Reading a nanobody interface against a Rickettsiaceae plasmid stability protein-like protein

Target sequence: MKYLLDTNVVSEIQKKKSNSQVAAWFSIIHSSQLYLSCITIGEIRKGISKLAKKDKIASLKLEKWLERIIIDYNERILNIDKEICEEWGELMSIDSTNAIDALIAAQAKQSNMILVTRNIKHYNMFNIKIFDPFN

Starting nanobody sequence: QLQLVESGGGLVQAGGSLRLSCTASGRVYPMGWFRQGPGKEREFVALIQWDDGPAYYADSVKGRFTISRDNAKNTLYLQMNSLKSEDTAVYYCAAFAADSNYLIFKFYWGKGTRVTVSS

Predicted starting complex, target first:
Amino acid sequence: MKYLLDTNVVSEIQKKKSNSQVAAWFSIIHSSQLYLSCITIGEIRKGISKLAKKDKIASLKLEKWLERIIIDYNERILNIDKEICEEWGELMSIDSTNAIDALIAAQAKQSNMILVTRNIKHYNMFNIKIFDPFN
Amino acid sequence: QLQLVESGGGLVQAGGSLRLSCTASGRVYPMGWFRQGPGKEREFVALIQWDDGPAYYADSVKGRFTISRDNAKNTLYLQMNSLKSEDTAVYYCAAFAADSNYLIFKFYWGKGTRVTVSS
């Protein structure tokens, strides 16, 4: 099985002391099964840029963390191509409330991956495989 | 809904052996064993992958415990040898499976079976 992680899940598994259910799941997963969306990279960058305005030292720690993620995942960071965009159009016809959620769902669906998220309600209308590791 | 029923727990002397069983009510993905000792959080013990894939073990049980499954019976086994007092726990069967609509994946848990290792 292959897993597409949302940003909250990536953050949780990097913690020194993570949620016990998340840690149990992560202990049985091989790293080759873990994938990220390129959108997750953008979400992390947004957080770094906002924090830099308030606390430059803390933002530099997040910068190093993002650099490690990009290196560690490398080719397992999913891009957005024309096939993903076509699927995205289909999912937006079902629910257009959050275009970014629909785009992540399109990536999961096209790649036949399980979307790993605690926000099941954001995705359950898209008829995709979902796992909430916190429950 | 998937149901998991454990059996085979009991009292055993240190150095002894027990075999735990877990029967699933339907087809499941990876199945495994977790345990919760007195005053501790639930911890991973062993997992077997779908389709007779590789088995994985916690370091504390490697070489002493063997996980296996019988796909015809939907039954997971844990052979526990060379038992130690620190193996005293409630042992829980777990399975990773989709829910009734086949899209929402969860860990499903049995009710547990108690193993007590006396010295």
């Amino acid at each position: 099985m292959k897993y597409l992680l949302d940003t909250n899940v990536v953050s949780e598994i990097q913690k020194k002391k993570s949620n016990s259910q998340v840690a149990a799941w992560f202990s049985i997963i091989h790293s080759s099964q873990l994938y990220l969306s390129c959108i997750t990279i953008g979400e992390i960058r947004k957080g770094i840029s906002k924090l830099a305005k308030k606390d430059k030292i803390a933002s530099l720690k997040l910068e190093k963390w993002l650099e490690r993620i990009i290196i560690d995942y490398n080719e397992r960071i999913l891009n957005i191509d024309k096939e993903i965009c076509e699927e995205w159009g289909e999912l937006m016809s079902i629910d257009s409330t959050n275009a970014i959620d629909a785009l992540i769902a399109a990536q999961a669906k096209q790649s036949n991956m399980i979307l790993v998220t605690r926000n099941i309600k954001h995705y359950n209308m898209f008829n995709i495989k979902i796992f909430d590791p916190f429950n | 809904q998937l149901q998991l029923v454990e059996s085979g727990g009991g009292l055993v002397q240190a150095g002894g052996s027990l075999r735990l069983s877990c029967t699933a009510s339907g087809r499941v993905y990876p199945m495994g064993w977790f345990r919760q000792g007195p005053g501790k959080e639930r911890e991973f013990v062993a997992l077997i992958q779908w389709d007779d894939g590789p088995a994985y073990y916690a370091d504390s049980v490697k070489g002493r415990f063997t996980i296996s499954r019988d796909n015809a019976k939907n039954t997971l086994y844990l052979q526990m040898n060379s038992l130690k007092s620190e193996d005293t726990a409630v042992y829980y069967c777990a399975a990773f499976a989709a829910d009734s609509n086949y899209l929402i994946f969860k860990f499903y848990w049995g009710k547990g079976t108690r193993v007590t290792v006396s010295s």

The target is a plasmid stability protein-like protein from Rickettsiaceae. The site combines a helical face, including Gln21, Ala24, Trp25 and Ile28, with a loop running from Asn127 to Asp132, joined by Met1, Tyr3, Ile114 and Ile120. In the starting design, nanobody Phe34, Phe44 and Leu47 meet the helical face, while its Leu103 and Phe105 form backbone hydrogen bonds with target Ile130.

All structures and outcomes here come from computer predictions, and none reflects a measured affinity. Residues are numbered sequentially along each chain, without an antibody numbering scheme. Every mutation is in the nanobody, and each mutant is compared with the template, the best design so far.

1. Changing proline 30 to serine and isoleucine 104 to leucine is expected to enhance affinity. Ser30 grazes target Ile28, whereas proline has no steady partner. Leu104 keeps the contact with target Ile120 but loses packing against Ile130. These small differences do not clearly explain the gain. This mutant becomes the template.

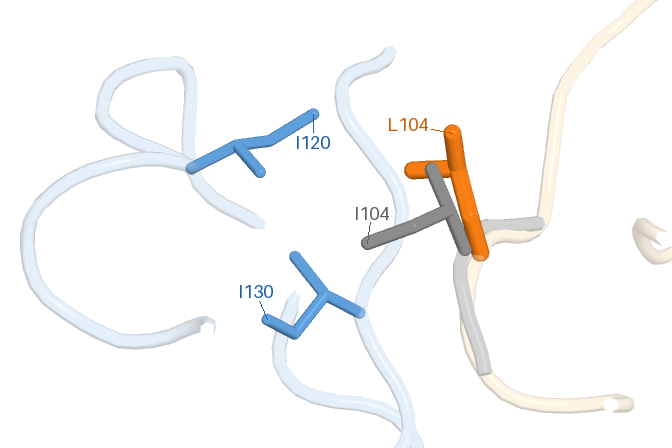
Isoleucine 104 to leucine near target Ile120 and Ile130, with the old side chain gray, the new one orange and target residues blue. Throughout, dashed lines are the polar contacts of just the one model drawn; the text follows the consensus of the predictions, so the two can differ.

2. Phenylalanine 96 to valine with leucine 103 to lysine is predicted to be damaging. The Phe96 ring rests against target Met1, Tyr3 and Phe131, while the smaller valine only skims Tyr3, Trp25 and Ile28. Lys103 keeps its backbone bond but trades packing against target Asn127 and Ile128 for a hydrogen bond to Asn127. The nanobody shifts and gains contacts elsewhere, apparently too little to repay the lost packing.

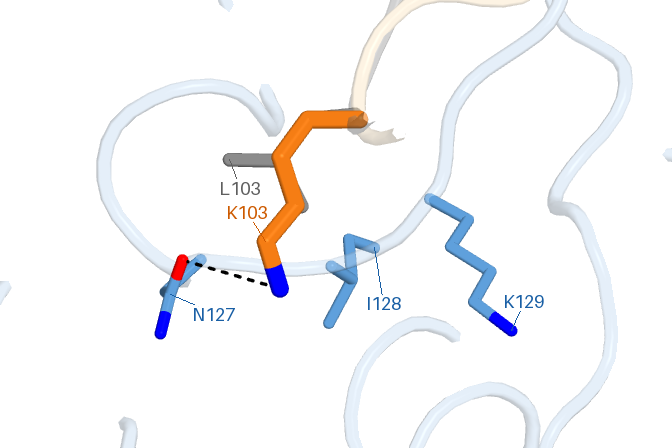
Leucine 103 to lysine beside target Asn127, Ile128 and Lys129.

3. Together, leucine 47 to valine and phenylalanine 105 to glutamine are expected to reduce affinity sharply. The mutant cannot be placed reliably on the target. In the template, Leu47 meets target Ile28, and Phe105 lies against Ile114, Lys129 and Phe131. Shortening one side chain and making the other polar may weaken both hydrophobic patches.

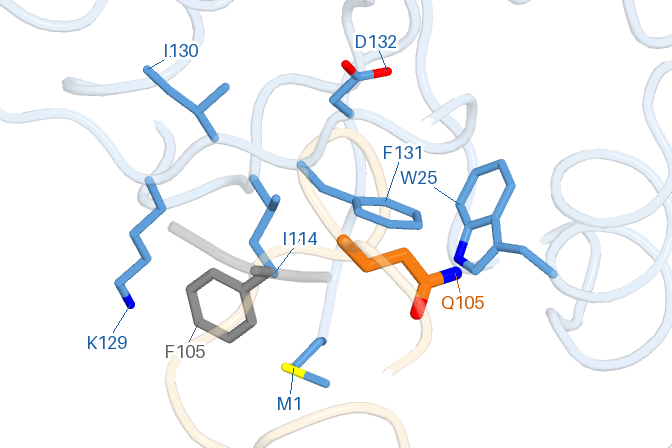
Phenylalanine 105 to glutamine, overlaid on the template's pose, near target Ile114, Lys129 and Phe131.

4. Leucine 103 to asparagine plus leucine 104 to proline is predicted to be severely damaging, and no dependable complex emerges. The template's leucines cover target Asn127, Ile128 and Ile120. Asparagine offers less nonpolar surface, and proline restricts the backbone, possibly distorting the neighboring hydrogen bonds to target Ile130.

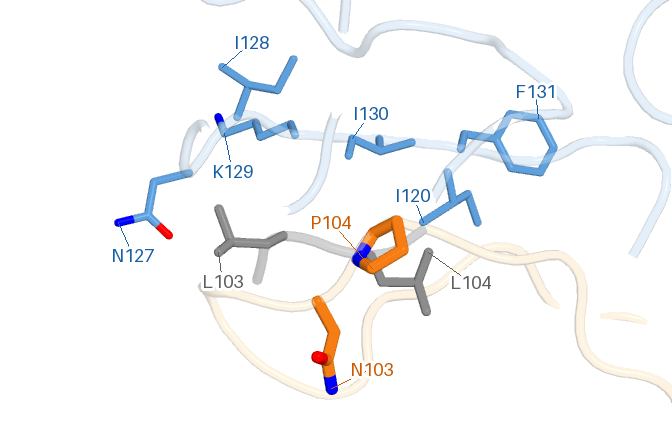
Leucine 103 to asparagine and leucine 104 to proline on the template's pose, with target Ile120 and Asn127 through Phe131.

5. Mutating leucine 103 to tryptophan and phenylalanine 107 to glycine is expected to reduce affinity greatly. The binding arrangement becomes uncertain. Glycine removes the ring that meets target Trp25 and Phe131, while tryptophan may be too bulky for leucine's place beside Asn127 and Ile128. Either could be responsible.

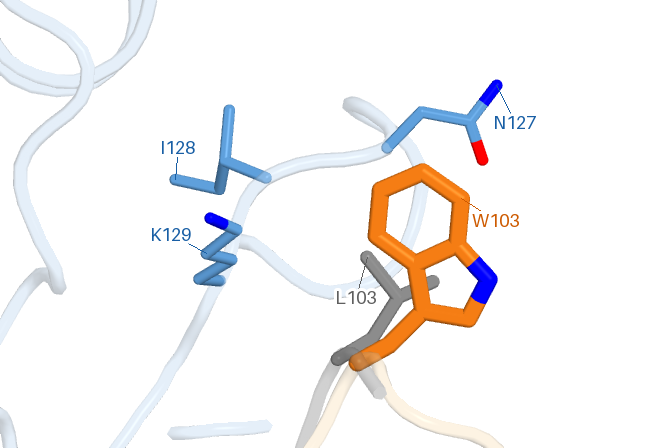
Leucine 103 to tryptophan alongside target Asn127, Ile128 and Lys129.

6. Glutamine 49 to arginine with phenylalanine 105 to tyrosine is predicted to be advantageous. Where Gln49 hardly reaches target Ile28, the longer arginine hydrogen bonds to that residue's backbone and to His30 and Gln33. Tyr105 preserves the ring's packing and the backbone bond, and nanobody Leu47 gains contact with target Ala24. The new hydrogen bonds are a plausible cause, though neither mutation is tested alone. Both enter the template.

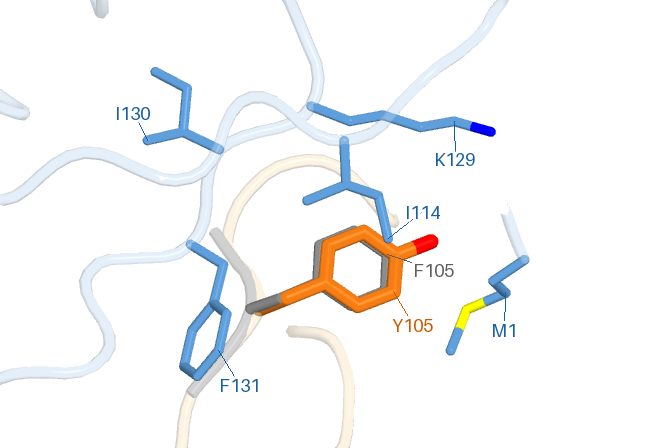
Phenylalanine 105 to tyrosine among target Met1, Ile114, Lys129 and Phe131.

7. The mutant carrying phenylalanine 96 to methionine and tyrosine 105 to tryptophan is expected to reduce affinity. Met96 keeps target Phe131 and adds Tyr3. Trp105 exchanges target Lys129 for Met1 and adds a backbone bond to Asp132, while nanobody Arg49 loses its bond to target His30. With gains as well as losses, the contacts give no clear explanation.

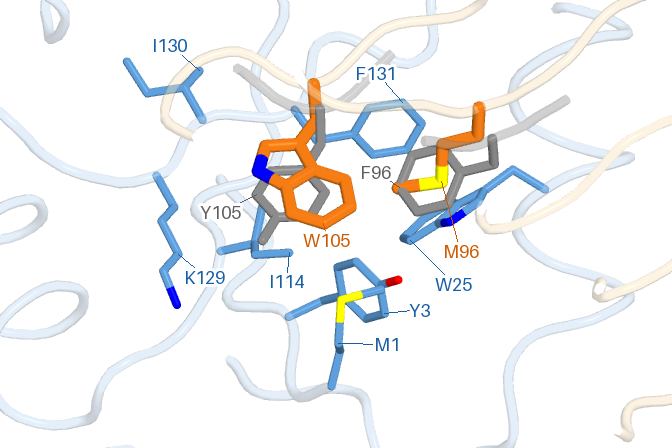
Tyrosine 105 to tryptophan and phenylalanine 96 to methionine, with target Met1, Tyr3, Ile114 and Phe131.

8. Pairing phenylalanine 96 to isoleucine with phenylalanine 107 to glutamine is predicted to be highly damaging, leaving no trustworthy model of the complex. Both template rings touch target Phe131, and Phe107 also meets Gln21 and Trp25. A branched aliphatic chain and a polar amide probably cover this aromatic surface poorly.

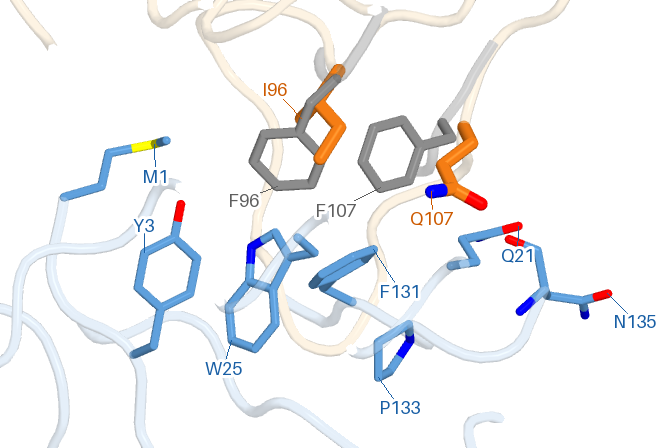
Phenylalanine 107 to glutamine and phenylalanine 96 to isoleucine on the template's pose, near target Tyr3, Trp25 and Phe131.

9. Leucine 104 to tryptophan and tyrosine 105 to aspartate are expected to reduce affinity steeply. The prediction settles on no reliable arrangement. Tryptophan adds bulk where leucine only brushes target Ile120 and Ile130. Aspartate would put a charge in place of the ring beside target Ile114 and Phe131, which is likely costly even with Lys129 nearby.

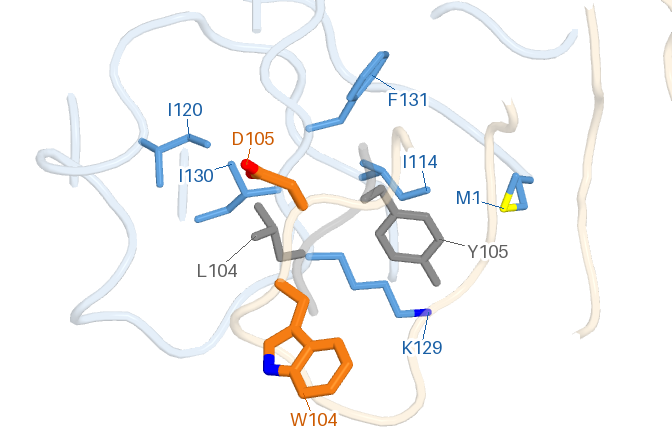
Tyrosine 105 to aspartate and leucine 104 to tryptophan on the template's pose, with target Ile114, Ile120, Lys129 and Phe131.

10. Changing tyrosine 105 to threonine and phenylalanine 107 to asparagine is predicted to be very damaging. The mutant's position on the target is unresolved. These short polar side chains presumably cannot span the surface that the rings cover, which includes target Trp25, Ile114 and Phe131.

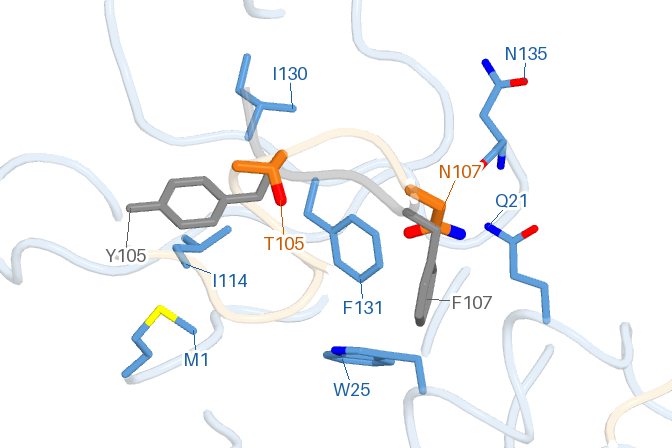
Phenylalanine 107 to asparagine and tyrosine 105 to threonine on the template's pose, near target Trp25, Ile114 and Phe131.

11. Leucine 103 to methionine with tyrosine 105 to valine is expected to reduce affinity substantially. Met103 retains leucine's contacts and adds target Lys129. Val105 keeps the backbone bond to target Ile130 but loses the packing against Ile114, Lys129 and Phe131. Among other shifts, nanobody Arg49 loses its bond to target Ile28. This suggests that backbone pairing cannot make up for a missing ring.

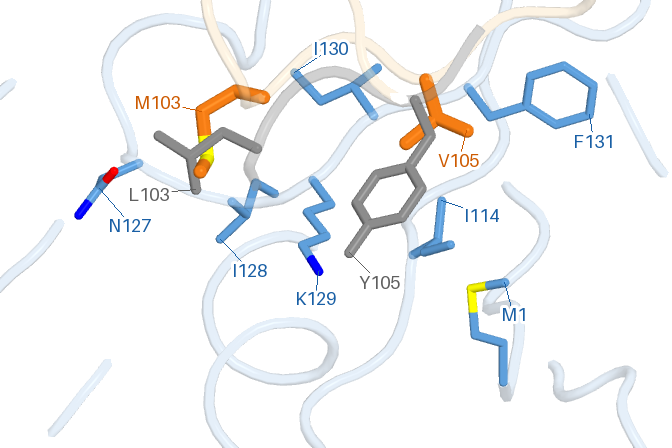
Tyrosine 105 to valine and leucine 103 to methionine beside target Ile114 and Asn127 through Phe131.

12. Serine 30 to isoleucine plus leucine 104 to isoleucine is expected to enhance affinity. Ile30 settles against target Ile28, which serine only grazes, and Ile104, the starting residue, makes firmer contact with target Ile130. Closer hydrophobic packing plausibly outweighs the loss of the bond between nanobody Arg49 and target His30. This mutant becomes the template.

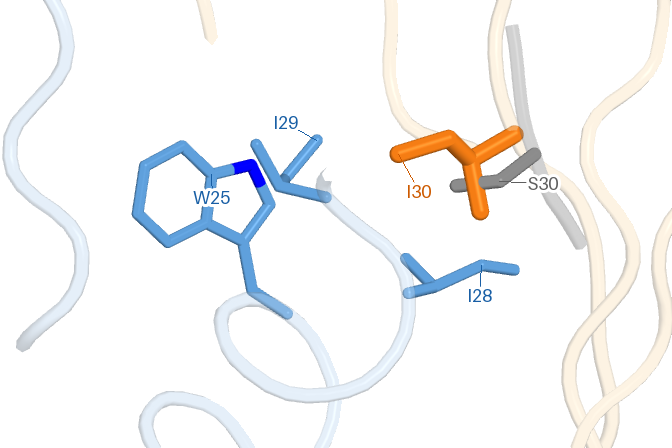
Serine 30 to isoleucine next to target Trp25, Ile28 and Ile29.

13. The combination of tyrosine 29 to leucine and leucine 103 to glutamate is predicted to be damaging. Leu29 still touches target Met1, although nanobody Tyr105 no longer does. Glu103 holds its backbone bond but gives up packing against target Asn127 and Ile128, perhaps because its charged side chain prefers water.

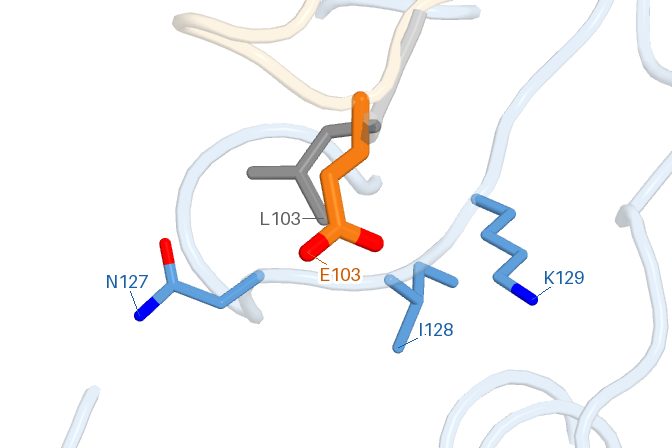
Leucine 103 to glutamate near target Asn127, Ile128 and Lys129.

14. Leucine 47 to phenylalanine with phenylalanine 107 to glutamate is expected to reduce affinity markedly. Phe47 adds target Trp25 to its contacts. Glu107 still meets target Gln21 and Trp25, even hydrogen bonding to the latter, but loses Phe131. Nanobody Arg49 also lets go of target Ile28. Burying a charge among aromatic rings may be costly, and the larger Phe47 could disturb its neighbors.

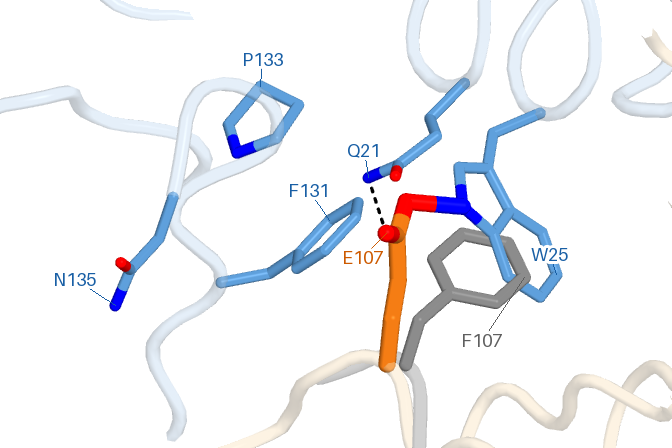
Phenylalanine 107 to glutamate among target Gln21, Trp25 and Phe131.

15. Mutating phenylalanine 96 to valine and leucine 103 to aspartate is predicted to be severely damaging, with no convincing placement for the nanobody. Valine probably falls short of target Tyr3 and Phe131, and a short, charged aspartate seems a poor substitute for leucine against target Asn127 and Ile128.

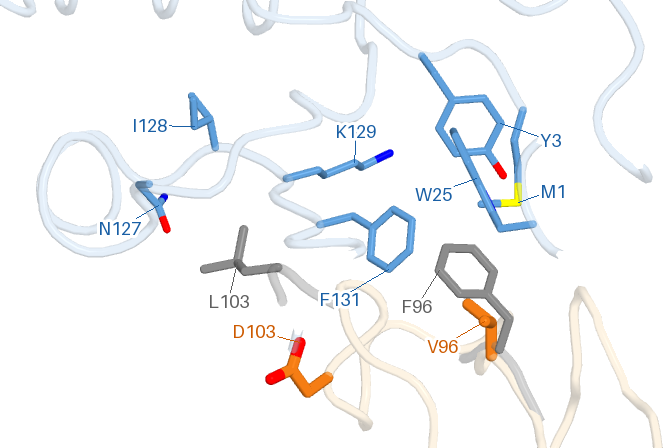
Leucine 103 to aspartate and phenylalanine 96 to valine on the template's pose, with target Tyr3, Asn127, Ile128 and Phe131.

16. Tyrosine 102 to glycine with phenylalanine 107 to tryptophan is predicted to be tolerated, with essentially no change. Position 102 only brushes target Lys129 with either residue, so there is seemingly little to lose. Trp107 covers target Gln21, Trp25 and Phe131 just as phenylalanine does. The template is kept.

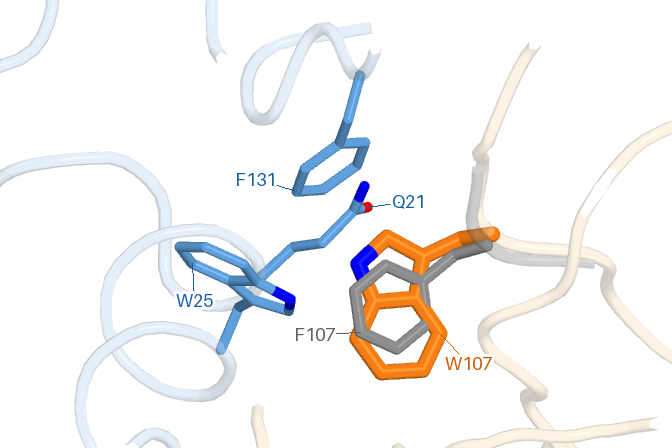
Phenylalanine 107 to tryptophan beside target Gln21, Trp25 and Phe131.

The best design overall is mutant 12: QLQLVESGGGLVQAGGSLRLSCTASGRVYIMGWFRQGPGKEREFVALIRWDDGPAYYADSVKGRFTISRDNAKNTLYLQMNSLKSEDTAVYYCAAFAADSNYLIYKFYWGKGTRVTVSS

It differs from the start by proline 30 to isoleucine, glutamine 49 to arginine and phenylalanine 105 to tyrosine. Its interface is modelled with confidence and is predicted to be far better than the starting one.

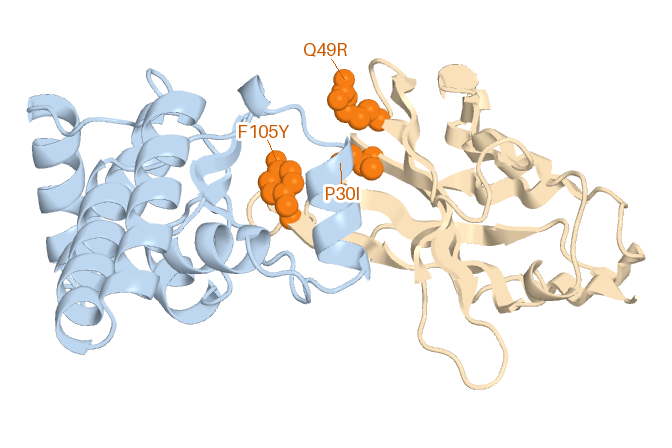
The whole final complex, with the target pale blue, the nanobody pale orange and side chains that differ from the start as orange spheres.

What does this target want from a binder? Since the mutations come in pairs, the preferences of single positions are inferred. The predictions favor aromatic rings around target Phe131: phenylalanine at nanobody position 96, tyrosine or phenylalanine at 105, and phenylalanine or tryptophan at 107. Along the target loop, they favor leucine at nanobody position 103 and isoleucine or leucine at 104, with the backbones of 103 and 105 bonded to target Ile130. On the helical face, they favor surrounding target Ile28 with the nanobody's hydrophobic Ile30 and Leu47, while Arg49 donates a hydrogen bond to its backbone.

The predictions argue against small, polar or charged replacements for the rings at 105 and 107, nonaromatic residues at 96, charge at 103 and proline at 104. Extra bulk is no sure remedy, since tryptophan at 103, 104 or 105 appears only in mutants expected to bind less well.